The target was the tail tube protein of the Mu-like prophage FluMu, from Pasteurellaceae. Its binding site ran across several strands and their adjoining loops, with a stretch of helix at one end and the C-terminus at the other.

Target sequence: MATQFQGSAIIRLNGKEWPSDNDGTLTPGGKERETVKGSRVYGFSEKPTEAMVECTVFNCAETDVMELQNITNATVEFETDIGQVYLLPGAWTVETGTLSADGKIKLKMASIECKRVQ

Starting minibinder, 74 residues: SRHIRIYQTAPEYRELFRRLRDRMYGGLMSDEALEWIIHVAEIIYRNNPGDPRIRRAARDFIRDVKRFLRRRRQ

Computed backbone of the complex, before any changes:
Amino acid sequence: MATQFQGSAIIRLNGKEWPSDNDGTLTPGGKERETVKGSRVYGFSEKPTEAMVECTVFNCAETDVMELQNITNATVEFETDIGQVYLLPGAWTVETGTLSADGKIKLKMASIECKRVQ
Amino acid sequence: SRHIRIYQTAPEYRELFRRLRDRMYGGLMSDEALEWIIHVAEIIYRNNPGDPRIRRAARDFIRDVKRFLRRRRQ
């Protein structure tokens, strides 16, 4: 029996699906480690990192780039086509949204935490 | 007049809670995931002090998840 690999993901904001390009990325965040080395390799240090979702949203009459860039408290879902679901609570827009003439909105959302719920 | 808000609204949060309940009652969530969505709902509650509909939805959701979790652990 062949293994099914992920080919797409759906991004939802508070349960509402974002009509988006299949270019979404999820960075769960947590801790980022850096090797400490010199004359020898001595170990590592770590810093906390935010969870991140990036995607391209398709603009339509029900979309408003001005409202998207003002989001400071949304729950973002990232759902793979193989049944995995990740939640980012209290998410905020990191960068001003960029709306291009072809109707694409580039969007980056961050949260202090991300966990898989399915 | 005010701009019509299309994100972070009470209907949106109610839909989120509906979807999470469906997954929960469908047996799709571990105990750890259930504890996490309680935490998520608590964040929603705290972050919407001016919206009693969102706060009630979050409180009702937390109650339902806690009840479900207790029954599953018995």

At the start, the binder's N-terminal loop lay against target E67 and L68. Helix 1 faced target R12, N14, T75, E77 and E79, the following loop met target V117 and Q118, and helix 2 ran back over target K115, E113 and P89 to N73.

All structures and outcomes here came from computational prediction rather than experiment. Each design was made from, and compared with, the best one so far, called the baseline.

## Design 1: I4K and R5H

With I4K and R5H, the binder was predicted to bind about as tightly as the baseline. Both N-terminal loop residues had only grazed target E67. H5 still did, while K4 found no lasting partner, so there was apparently little to lose. Neither change was kept.

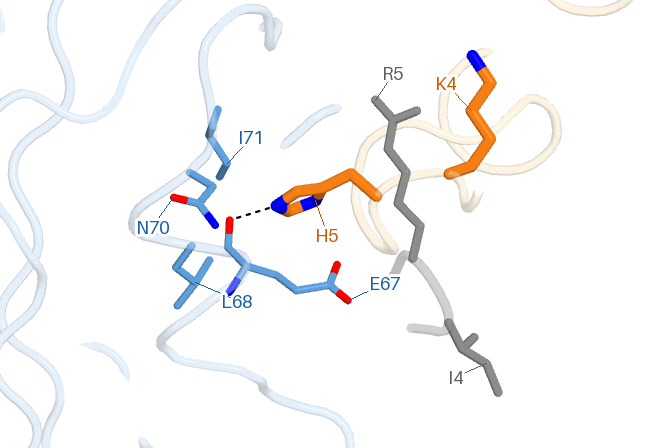
I4K and R5H near target E67, L68, N70 and I71, with old side chains in gray, new ones in orange and target residues in blue. Throughout, dashed lines are the polar contacts of just the one model drawn; some don't hold up in repeat predictions, and the text doesn't count them.

## Design 2: N47S

N47S left predicted binding essentially unchanged and was not adopted. On helix 2, N47 had rested against target N73 and hydrogen-bonded to it through both side chain and backbone. The smaller serine retained a hydrogen bond, which may have been enough.

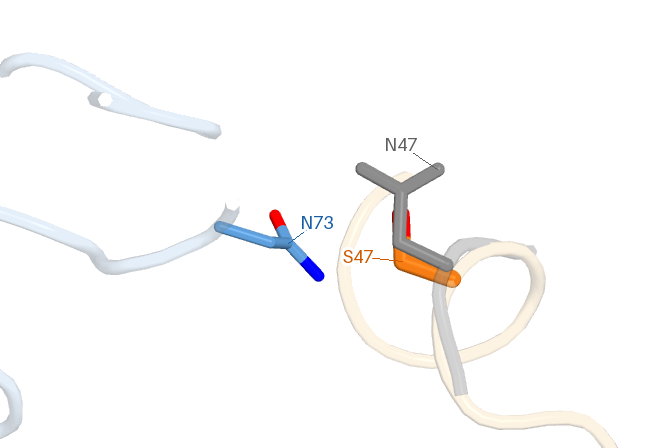
N47S beside target N73.

## Design 3: L28F

Predicted affinity held level with L28F. Leucine and phenylalanine both leaned on target Q118 from the loop between the helices, suggesting that the ring offered nothing extra. Binder R23 gained a salt bridge to target E77, but the baseline stood.

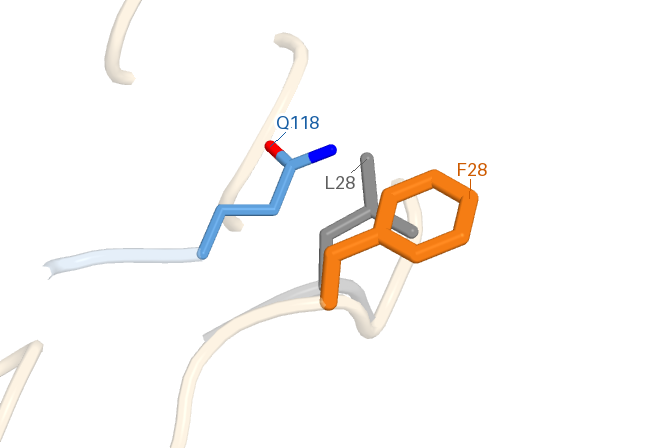
L28F beside target Q118.

## Design 4: R5M and N47R

Combining R5M with N47R made no appreciable difference to predicted binding. M5 skimmed target E67 as the arginine had. R47 stayed against target N73 but traded its hydrogen bonds there for one to the backbone of target G90, possibly an even exchange. Neither change was carried forward.

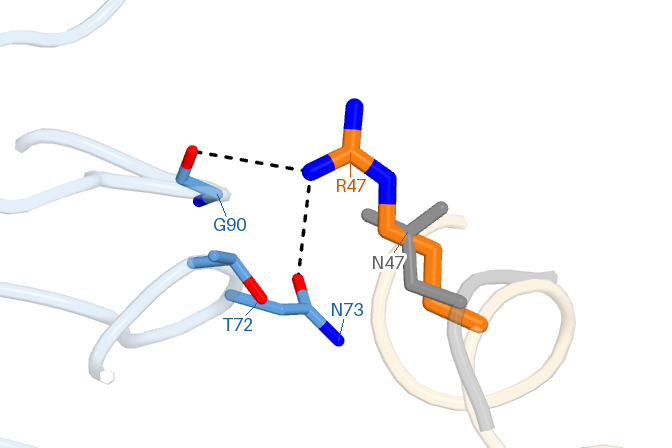
N47R with target T72, N73 and G90.

## Design 5: E12D

The E12D design was predicted to bind more tightly and became the baseline. On helix 1, the glutamate had touched and hydrogen-bonded to target N14. With aspartate, the link ran from backbone to backbone, and binder R19 gained a hydrogen bond to the backbone of target G15. Aspartate keeps the charge but is one methylene shorter, which may have let the helix settle better against this target loop.

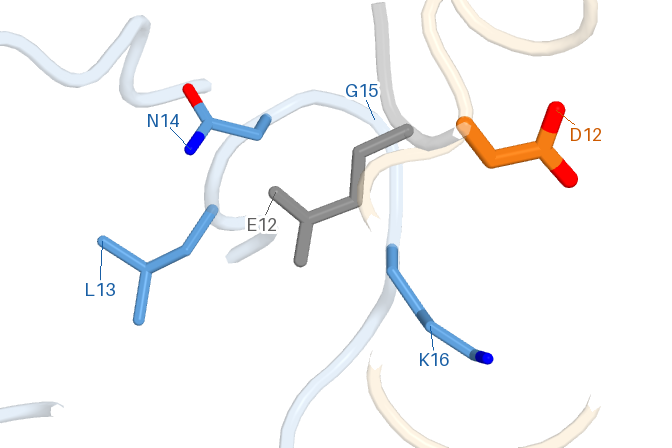
E12D with target L13, N14, G15 and K16.

## Design 6: W36Q

W36Q gave a design predicted to bind far more weakly, and it was dropped. The helix 2 tryptophan had covered target P89, E113, C114 and K115 and hydrogen-bonded to the K115 backbone. Glutamine touched only K115, and the binder shifted on the target. Glutamine can donate hydrogen bonds too, but it probably could not replace the broad, flat indole ring.

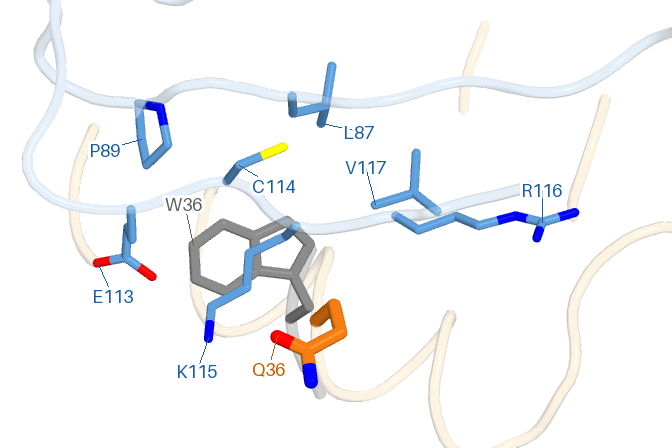
W36Q among target L87, P89 and E113 through V117.

## Design 7: E32R and I37F

Together, E32R and I37F made predicted binding far weaker, so neither was kept. On helix 2, E32 had been just within reach of target K115, and I37 had sat against target V117. The new design could not be placed reliably. Arginine may have repelled the lysine, or phenylalanine may have crowded the valine, but the two effects could not be separated.

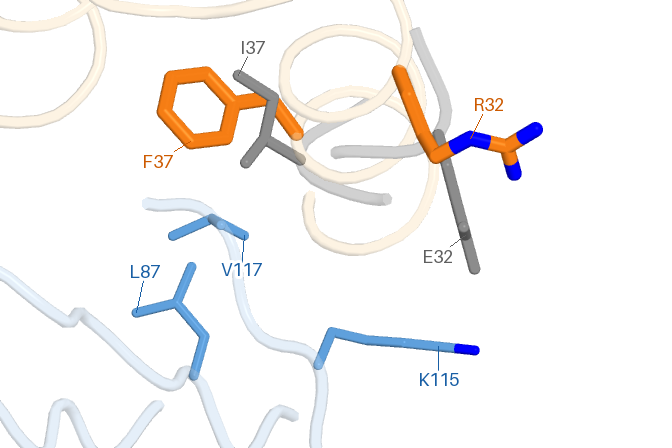
E32R and I37F with target L87, K115 and V117.

## Design 8: L16K

The binder was predicted to bind much more weakly with L16K, which was discarded. L16, on helix 1, had lain against target E77. Although lysine might have paired with that glutamate, no dependable binding arrangement emerged. A likely reason is that the position was sheltered from water, where burying a charge can cost more than a salt bridge returns.

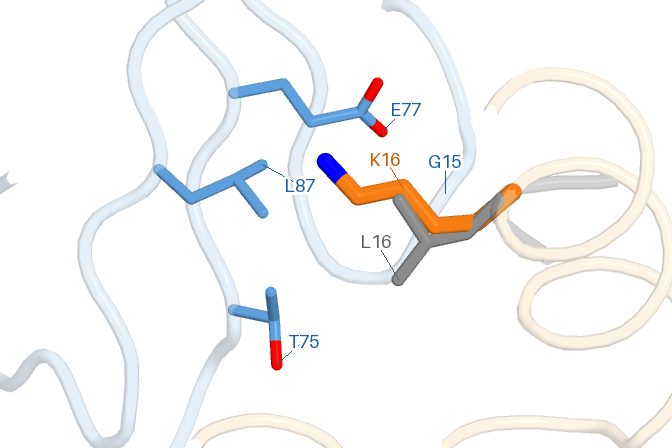
L16K laid onto the earlier design's pose, with target G15, T75, E77 and L87.

## Design 9: I44M

I44M was about neutral for predicted binding and was not retained. Both side chains only brushed target T75 from helix 2. Binder L16 gained contact with T75, while binder Y13 lost its hold on target N14, with no evident net effect.

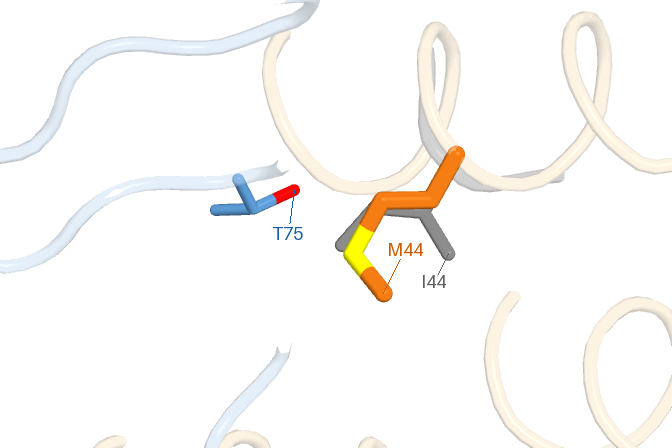
I44M beside target T75.

## Design 10: Y13N and I43H

A design carrying Y13N and I43H was predicted to bind more weakly, leaving the baseline in place. On helix 1, Y13 had pressed against target N14 and hydrogen-bonded to it, whereas the shorter asparagine hardly reached N14 or T75. On helix 2, H43 still met target P89, though with a more polar surface than isoleucine. Either change could have been responsible, particularly as design 9 had lost the Y13 contacts with N14 at no clear cost.

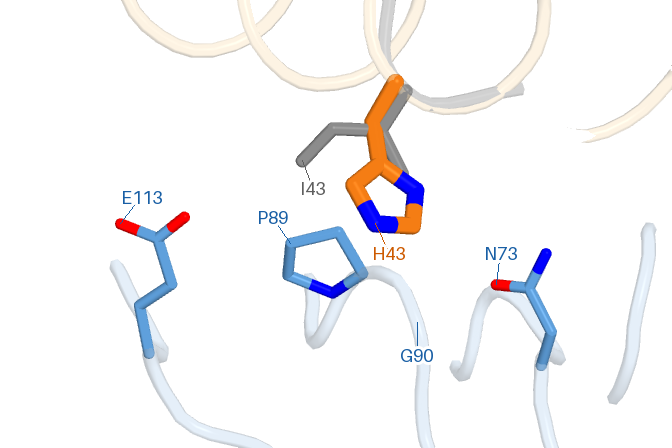
I43H with target N73, P89, G90 and E113.

## Design 11: A10D and H39N

Predicted affinity fell sharply with A10D and H39N, and both were set aside. Position 10 on helix 1 stayed peripheral, its faint contact moving from target K16 to N14. On helix 2, H39 had hydrogen-bonded to target E113, but N39 made no stable contact, and nearby binder W36 lost its bond to the target K115 backbone. These losses pointed toward H39N, although it was not tested alone.

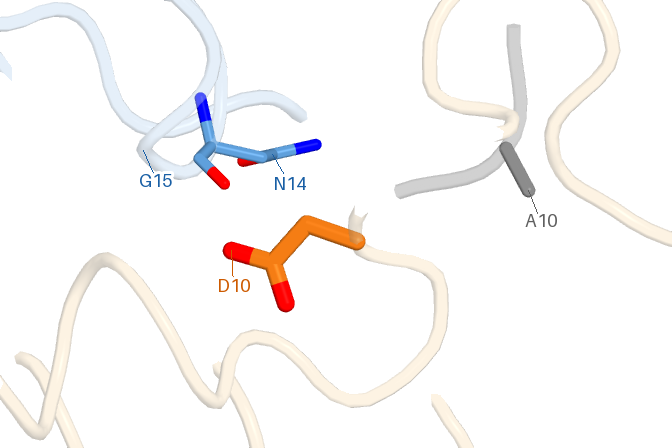
A10D near target N14 and G15, with the old binder laid onto the new pose.

## Design 12: M29L

With M29L, the binder was predicted to bind more tightly, and the change joined E12D in the baseline. From the loop between the helices, methionine had contacted target V117, while leucine reached both V117 and Q118. Binder W36 also gained contact with target L87, though some contacts elsewhere were lost. The branched, less flexible leucine may have fitted the target's C-terminal strand more snugly.

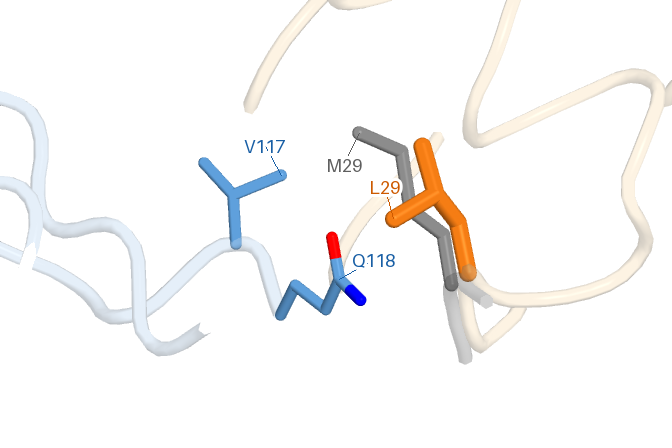
M29L beside target V117 and Q118.

## Design 13: L29M and I37D

Pairing the reversal L29M with I37D produced a design predicted to bind far more weakly, so the baseline stayed. Binder L29 and I37 had both rested on target V117, and the altered binder had no well-defined position. Methionine at 29 had allowed a clear pose before, making I37D the likelier main cause. It would have put a charge against a nonpolar valine.

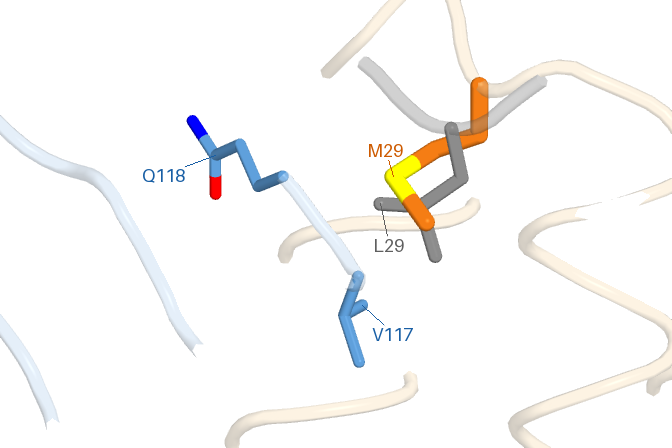
L29M laid onto the earlier design's pose, with target V117 and Q118.

## Design 14: A33H

A33H greatly weakened predicted binding and was rejected. The helix 2 alanine had sat against target V117. Histidine kept that contact, reached target Q118 and added a hydrogen bond to the V117 backbone, so the local contacts did not explain the result. Perhaps the ring was too bulky for such a close approach.

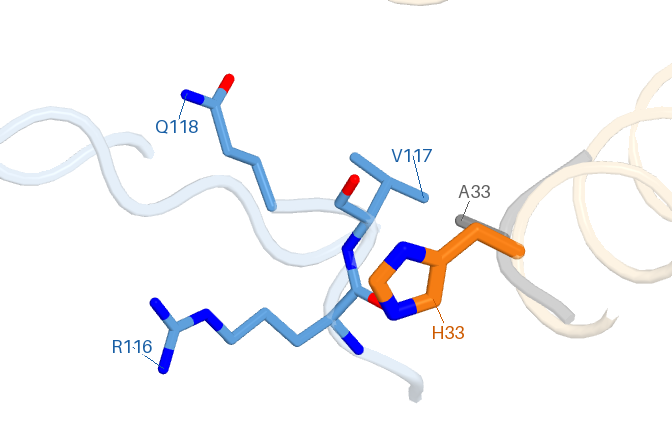
A33H with target R116, V117 and Q118.

## Design 15: I6R

The I6R design was predicted to bind much like the baseline and did not replace it. In the N-terminal loop, I6 had been touching target T63, while arginine only skirted target E62. As at positions 4 and 5, the side chain seemed to matter little.

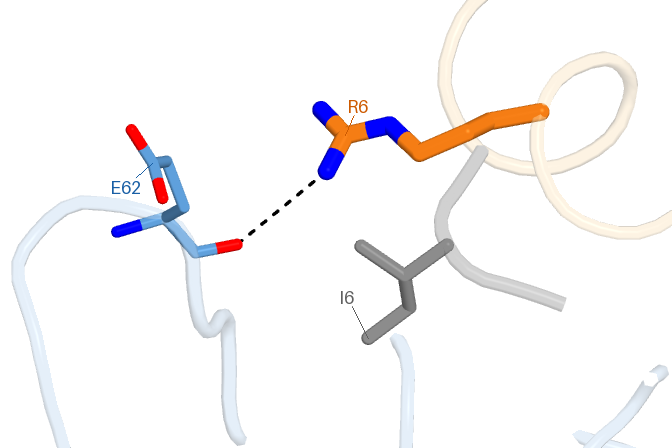
I6R near target E62, with the old binder laid onto the new pose.

## Design 16: R19L

After R19L, the binder was predicted to bind more weakly, so arginine stayed. From helix 1, R19 had formed a salt bridge with target E77, hydrogen-bonded to the target G15 backbone and lain against target R12. Leucine merely touched G15. The lost polar bonds apparently outweighed any relief from separating two positive charges.

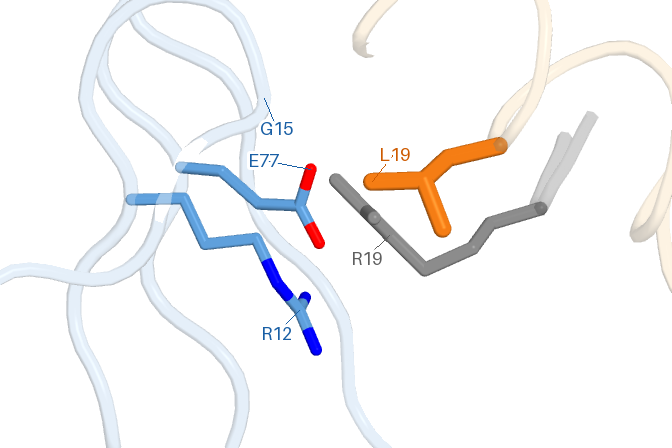
R19L with target R12, G15 and E77.

## Design 17: L16M and I44V

L16M and I44V together were predicted to make the binder bind more tightly, and both were kept. M16 spanned target T75 and E77, where leucine had contacted only E77. The smaller V44 drew back from T75, while binder Y13 gained packing and a hydrogen bond there. The changes may have improved the fit around T75, but neither could be credited alone.

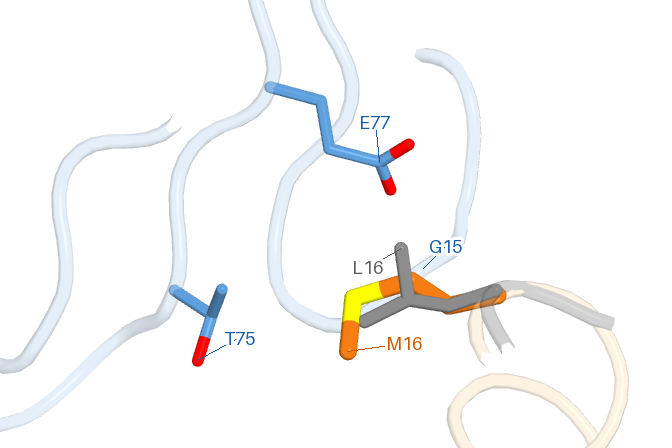
L16M with target G15, T75 and E77.

## The best design

Design 17 was the best overall. It carried E12D, L16M, M29L and I44V, had a confidently modelled interface, and was predicted to bind far more tightly than the start.

Final sequence: SRHIRIYQTAPDYREMFRRLRDRMYGGLLSDEALEWIIHVAEIVYRNNPGDPRIRRAARDFIRDVKRFLRRRRQ

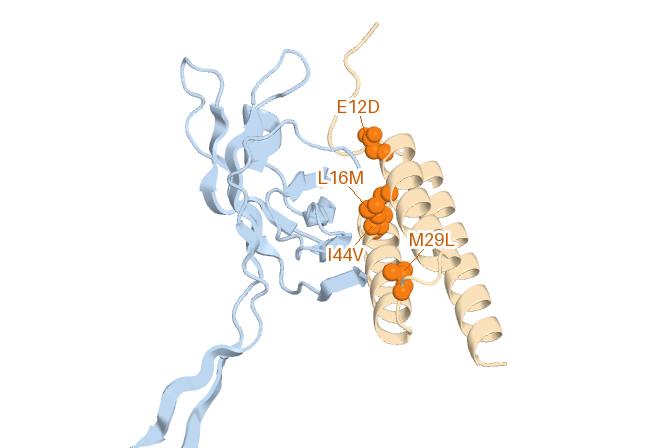
The whole final complex, with the target in pale blue, the binder in pale orange and side chains that differ from the start as orange spheres.

## What the target wanted

Around the target's C-terminal strand, the predictions favored closely fitted nonpolar side chains. Binder W36 spread across target L87, P89 and E113 to K115, while binder L29, a small A33 and I37 gathered around target V117. Glutamine at 36 and histidine at 33 were changes to avoid. Paired changes also argued, less directly, against bulk or charge at 37 and for keeping binder H39 by target E113 and binder I43 on target P89.

On helix 1, the predictions favored a short aspartate at 12 by the target's N14 loop, a nonpolar residue rather than lysine at 16 over target T75 and E77, and arginine at 19 to pair with E77. Tyrosine at 13 had more tentative support. Binder positions 4 to 6, 28, 44 and 47 tolerated the replacements tried and appeared to offer the most freedom.